# Side-chain requirements of a minibinder against a bacterial L,D-transpeptidase domain

The site on this bacterial L,D-TPase catalytic domain-containing protein posed a problem of mixed chemistry. Its strands and adjoining loops placed small hydrophobic side chains among polar and charged ones, so a binder had to cover nonpolar surface without stranding charges or hydrogen-bonding groups. A script mutated a 79-residue helical minibinder, and each variant was compared with the incumbent, the best design up to that point. All structures and binding outcomes were computed, and none was tested by experiment.

Target sequence: MNNILVSSNGVLSFGGKAYRCALGKGGVRSDKAEGDGATPVGCFPIRKVFYRPDRSAHAPLTVFPTQALLQDDGWSDDVHLPEYNTFVKLPYGGSHEKLWRDDHLYDLIVTLGYNDDPPIAGKGSAIFMHIAREGYTPTAGCIALFQEDLLEILKTATTETRVCIEE

Starting binder: SEEELERKMEVLESQIFALIIVVKAPDIFSRREIRNMLRNFERKLEKFKREAEKYDDPEIRRVIREMEREVEKLRRELQ

This is the structural model for those sequences.
């Protein structure tokens, strides 16, 4: 099978297993906009995996394109610039996230194909799967999991696997 | 429309499947959290049942009954 199924209750199921995830503080919404804290409804491909080479002995086992993070890696969320919702190098002249964080949230990042072909300004940016905070507290829109769970999912997923998020 | 109703049915089927897994894997969520998830699902199912009445479709009624039976099994397991 199959697709990764994400329920608004914080349950992610894949391969006959269930995992806990944290979702956006704005809820799960079909009408997501930039800055609303929502996780978008829909089915999205997995694009790319980033990992911290200083915090992991090995790259994640996965079929997806994988890249070691560098300190100058960023992601644009600037609705006024053409790089909106794309990977960028720092320094960057617009609004952005720095992917090399001090905490552990981006020790593993899985980018999803939400609003990326092509991006529509204001519809939302930077919807990833990444590492959950202690207690699985809400995200700003991403899907967050315990690291070992996310690694297990990546090991099993195929290039045809989609992440399907439902209310 | 009946197409929208069928899509909603597929979502409910996905959600009950996830709950079946969660109940069998008790370390993931607390029992209280799982009970809340089940109550939320029951409300969604009841809303869906009311929407489905407009179409009087025997296949949809069969799926509703199957989901209701599954809810009852889950309720007993959570006791």
């Amino acid at each position: 099978m199959n697709n990764i199924l994400v329920s608004s209750n914080g349950v992610l199921s894949f391969g006959g297993k269930a995992y806990r995830c944290a979702l956006g503080k704005g809820g799960v919404r079909s009408d997501k906009a930039e800055g609303d804290g929502a996780t978008p409804v829909g089915c999205f491909p997995i694009r790319k995996v980033f990992y911290r080479p200083d915090r992991s002995a090995h790259a994640p086992l996965t079929v997806f394109p994988t890249q070691a993070l560098l300190q100058d890696d960023g992601w644009s969320d600037d609705v006024h610039l053409p790089e909106y919702n794309t990977f960028v190098k720092l320094p960057y002249g617009g609004s952005h996230e720095k992917l090399w964080r001090d905490d552990h949230l981006y020790d593993l990042i899985v980018t999803l194909g939400y609003n990326d072909d092509p991006p529509i300004a204001g519809k939302g940016s930077a919807i990833f799967m990444h590492i959950a905070r202690e207690g699985y507290t809400p995200t700003a829109g991403c899907i967050a999991l315990f690291q070992e769970d996310l690694l297990e999912i990546l090991k099993t997923a195929t290039t045809e696997t989609r992440v399907c998020i439902e209310e | 429309s009946e197409e929208e109703l069928e899509r909603k049915m597929e979502v409910l089927e996905s959600q009950i499947f996830a709950l079946i897994i969660v109940v069998k894997a008790p370390d993931i969520f607390s029992r209280r959290e799982i009970r809340n998830m089940l109550r939320n699902f029951e409300r969604k199912l009841e809303k869906f049942k009311r929407e489905a009445e407009k179409y009087d479709d025997p296949e949809i009624r069969r799926v509703i009954r199957e989901m209701e039976r599954e809810v009852e099994k889950l309720r007993r397991e959570l006791q």

Mutations always refer to binder positions.

## 1. A18K, V22M and K44E

In the A18K/V22M/K44E variant, predicted recognition of the target was far poorer. In the starting design, binder A18 had grazed target V11 and S13, binder V22 had grazed target V11 and A18, and binder K44 had hydrogen-bonded to the backbone of target E167. The variant could not be placed reliably. Longer side chains on helix 1 may have crowded the strands, or the new glutamate may have repelled the target's acidic end, but these effects could not be separated.

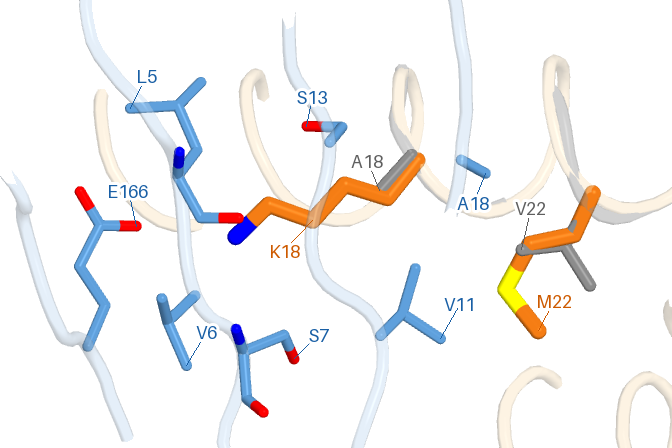
A18K and V22M near target V11, S13 and A18, with the variant laid onto the earlier pose; old side chains are gray, new ones orange and target residues blue. Throughout, dashed lines are the polar contacts of just the one model drawn; the discussion ignores those that don't recur across predictions.

## 2. K44Y

Binding was modelled for K44Y, and the mutation hurt it. The helix 2 lysine had bonded to the backbone of target E167, whereas tyrosine left the docking uncertain. A flexible, positive donor probably suited this acidic region better than a rigid, neutral ring.

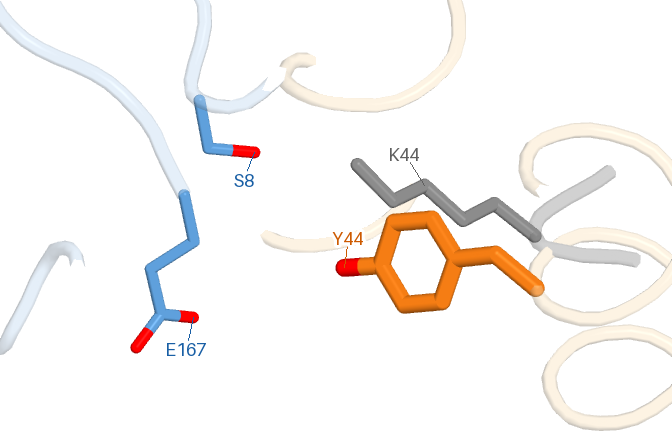
K44Y with target S8 and E167.

## 3. I28K

The I28K mutation weakened predicted affinity. Binder I28, in the loop after helix 1, had lightly contacted target A18 and R20, and with lysine no dependable binding mode emerged. A positive charge beside the arginine was plausibly a poor substitute for a compact hydrocarbon. The starting design remained the incumbent.

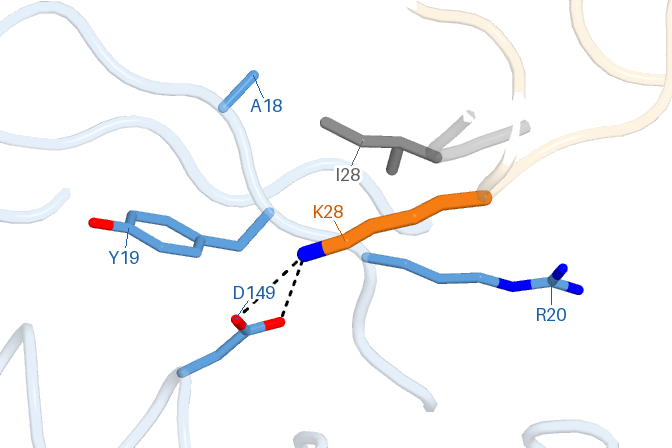
I28K with target A18, Y19, R20 and D149.

## 4. I21L

For I21L, computed affinity was far higher than the incumbent's. On helix 1, isoleucine had rested against target G16, K17 and A18, while leucine lay against G16 and K17 only, so added contacts did not account for the gain. Leucine branches farther from the backbone and favors helices more, and may have settled better over the surface left open by the glycine. I21L was carried forward.

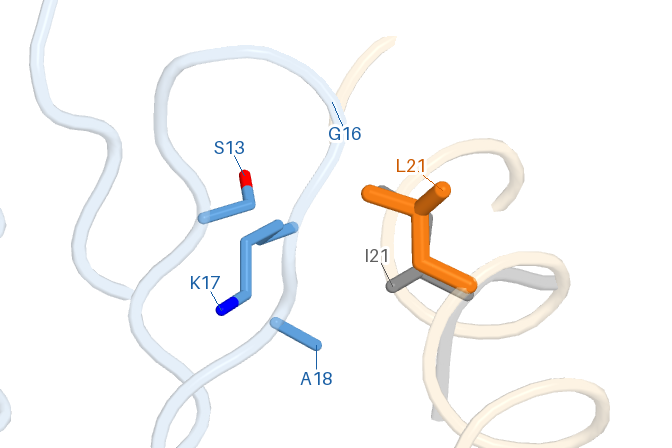
I21L with target S13, G16, K17 and A18.

## 5. M37Q

In terms of predicted binding, M37Q was a large step backward. The helix 2 methionine had covered target N9 and V11, but glutamine kept only N9, and a new contact between binder L21 and target A18 did not compensate. Since the two side chains are similar in length, the loss suggested that the target valine needed a nonpolar partner.

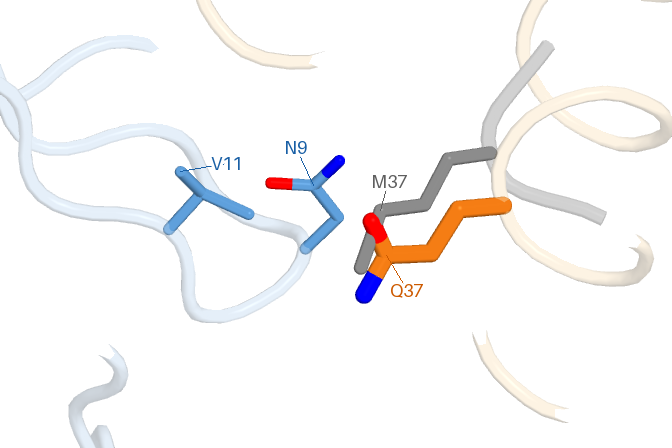
M37Q with target N9 and V11.

## 6. E33Y

In the E33Y variant, modelled recognition was much poorer. Binder E33, on helix 2, had formed a salt bridge with target R20. Tyrosine instead hydrogen-bonded to the backbone of target N9, and binder L21 again reached target A18. Neither contact appeared to make up for the ion pair.

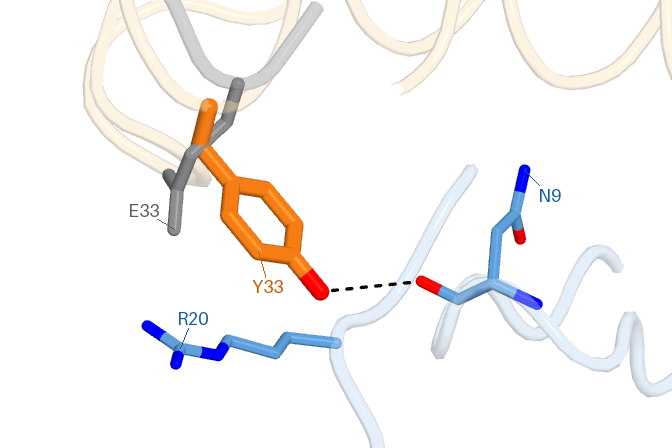
E33Y with target N9 and R20.

## 7. E33N

When E33N was evaluated, it hurt predicted binding severely. The shorter, neutral asparagine lost the salt bridge to target R20 and found no stable partner. Together with the tyrosine result, this implied that hydrogen-bonding capacity alone was insufficient, and that the position needed glutamate's charge, probably with its reach.

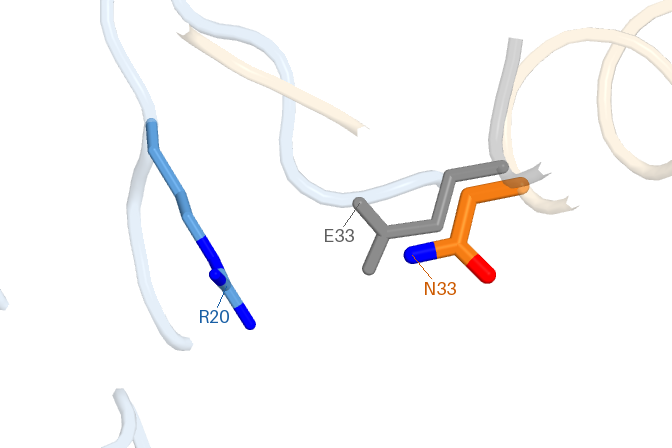
E33N with target R20.

## 8. I28W

I28W greatly weakened computed affinity. In the incumbent, which now carried I21L, binder I28 sat against target A18 and R20; the tryptophan variant had no well-defined placement. The indole was probably too bulky. As lysine had also fared poorly, the loop seemed to prefer a side chain both nonpolar and compact.

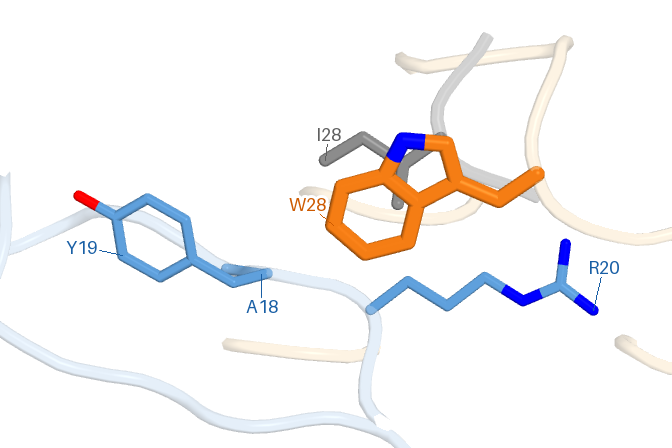
I28W with target A18, Y19 and R20.

## 9. E13Q

For E13Q, predicted affinity was higher than the incumbent's. Neither glutamate nor glutamine at this helix 1 position touched the target consistently, so contacts offered no explanation. Removing a negative charge may have altered the helix or its long-range electrostatics. E13Q joined I21L in the incumbent.

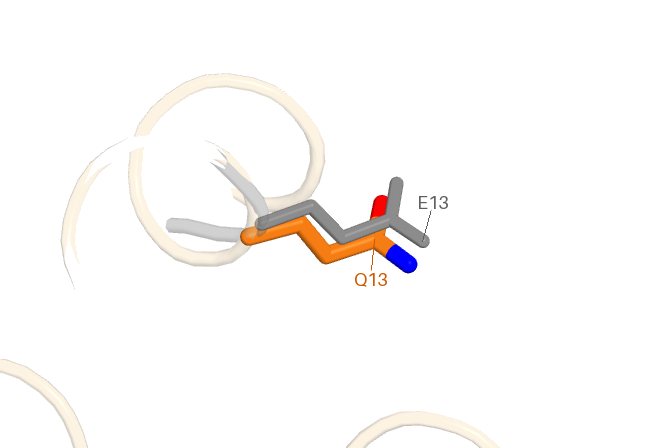
E13Q, with no target residue close enough to be drawn.

## 10. Q15L, L19E and L21I

The combination of Q15L, L19E and L21I was a major step backward in modelled binding. Binder Q15 had hydrogen-bonded to the backbone of target E167, binder L19 had brushed target N9, and binder L21 had covered target G16 and K17. No trustworthy complex was obtained. The mutations removed a polar amide, put a charge at the interface edge and reversed the favorable change of round 4, and any of these could have contributed.

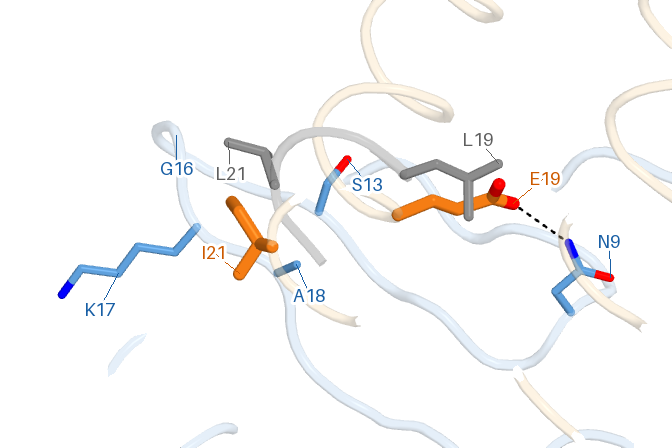
L21I and L19E with target N9, S13, G16, K17 and A18.

## 11. V63A

In the V63A variant, predicted recognition was essentially intact. The position lay on helix 3 and made no sustained target contact with either side chain, which was consistent with the neutral result. The incumbent kept its valine.

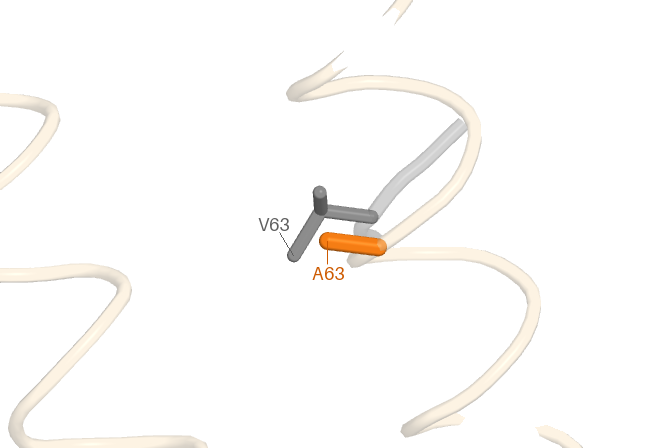
V63A, with no target residue near enough to be shown.

## 12. I28L, F29K and M37R

Binding was computed for I28L, F29K and M37R together, and it suffered greatly. Binder I28 had lain against target A18 and R20, binder F29 against target V11 and R20, and binder M37 against target N9 and V11. The variant's position on the target was unresolved. Replacing two nonpolar partners of the valine with cations, near an arginine, was a plausible cause, although no mutation was isolated.

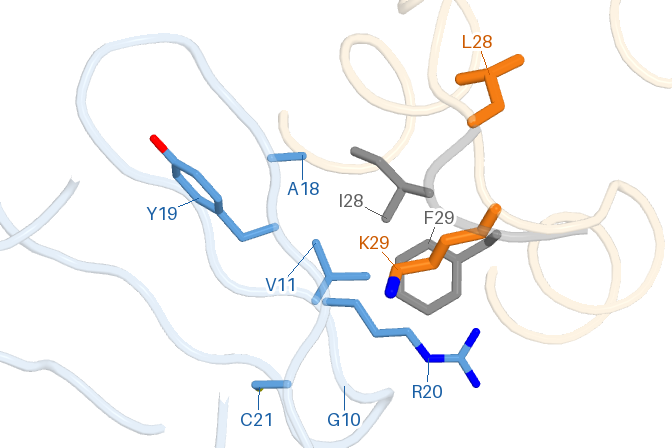
F29K and I28L near target V11, A18, Y19 and R20, with the variant laid onto the earlier pose.

## 13. Q15E, L21K and I28K

Together, Q15E, L21K and I28K sharply weakened predicted affinity. The incumbent had used Q15 to bond to the backbone of target E167, L21 to cover target G16 and K17, and I28 to contact target A18 and R20. The variant did not dock convincingly. Each new charge would have approached a target residue of the same sign, making repulsion a reasonable inference, but only I28K had already been tested alone.

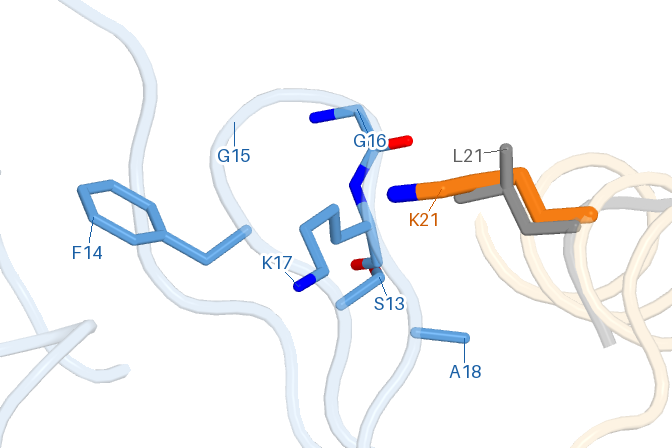
L21K near target G16, K17 and A18, with the variant laid onto the earlier pose.

## 14. M9A, F17Q and A25G

With M9A, F17Q and A25G, computed affinity was higher than the incumbent's. Binder positions 9 and 17, on helix 1, and 25, in the following loop, had no persistent target contact before or after. Binder I28, however, moved from target A18 to Y19 and gained a hydrogen bond from its backbone to target R20. Glycine may have let the loop adjust, though the gain could be credited only to the set. All three mutations were retained.

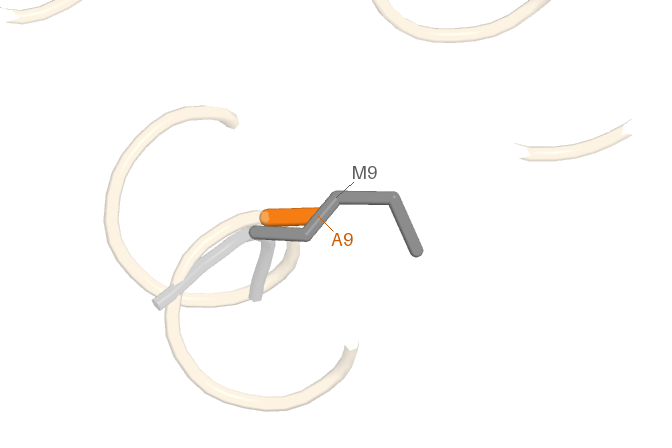
M9A, with no target residue within drawing range.

## 15. L21K

In terms of predicted binding, L21K alone was a large step backward. Lysine still lay against target G16 and K17, as leucine had, so the difference presumably came from chemistry rather than lost contacts. Placing an ammonium group beside target K17 would risk both repulsion and a desolvation penalty. Leucine was kept.

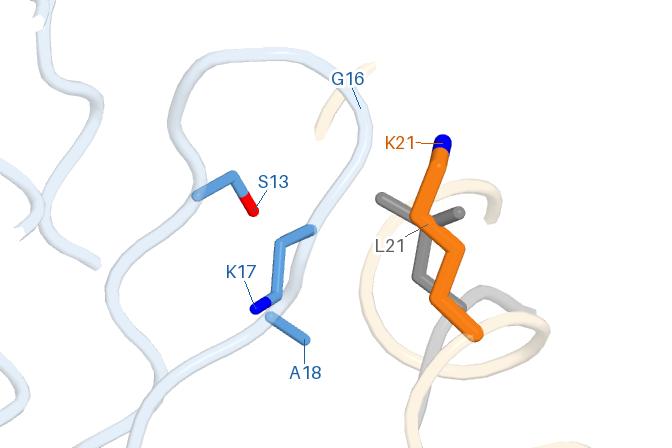
L21K with target S13, G16, K17 and A18.

## What the predictions favored

The best design was that of round 14, carrying M9A, E13Q, F17Q, I21L and A25G. Its interface was modelled with confidence, and its predicted binding was far better than that of the starting design.

Final binder: SEEELERKAEVLQSQIQALILVVKGPDIFSRREIRNMLRNFERKLEKFKREAEKYDDPEIRRVIREMEREVEKLRRELQ

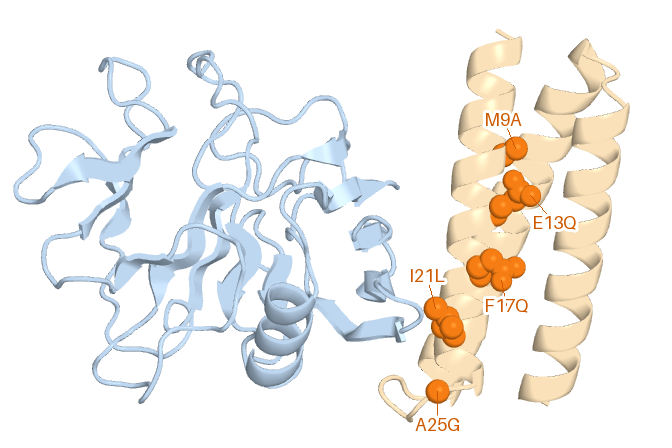
The whole final complex, with the target pale blue, the binder pale orange and side chains differing from the start as orange spheres.

The predictions favored nonpolar cover for the target's strands, supported by specific polar contacts. Binder position 21 did best with leucine over target G16 and K17, position 28 with isoleucine by target Y19 and R20, and position 37 with methionine over target N9 and V11. Glutamate at binder position 33 paired with target R20, and lysine at position 44 bonded to the backbone of target E167.

Other contacts were never tested singly: binder F29 and V22 on target V11, binder Q15 with the backbone of target E167, and binder V11 on target E166. Mutations outside the contact surface could also help, for less certain reasons.

The changes to avoid, according to the predictions, were lysine beside target K17 or R20, tryptophan at binder position 28, glutamine at 37, tyrosine at 44, and neutral replacements for the glutamate at 33.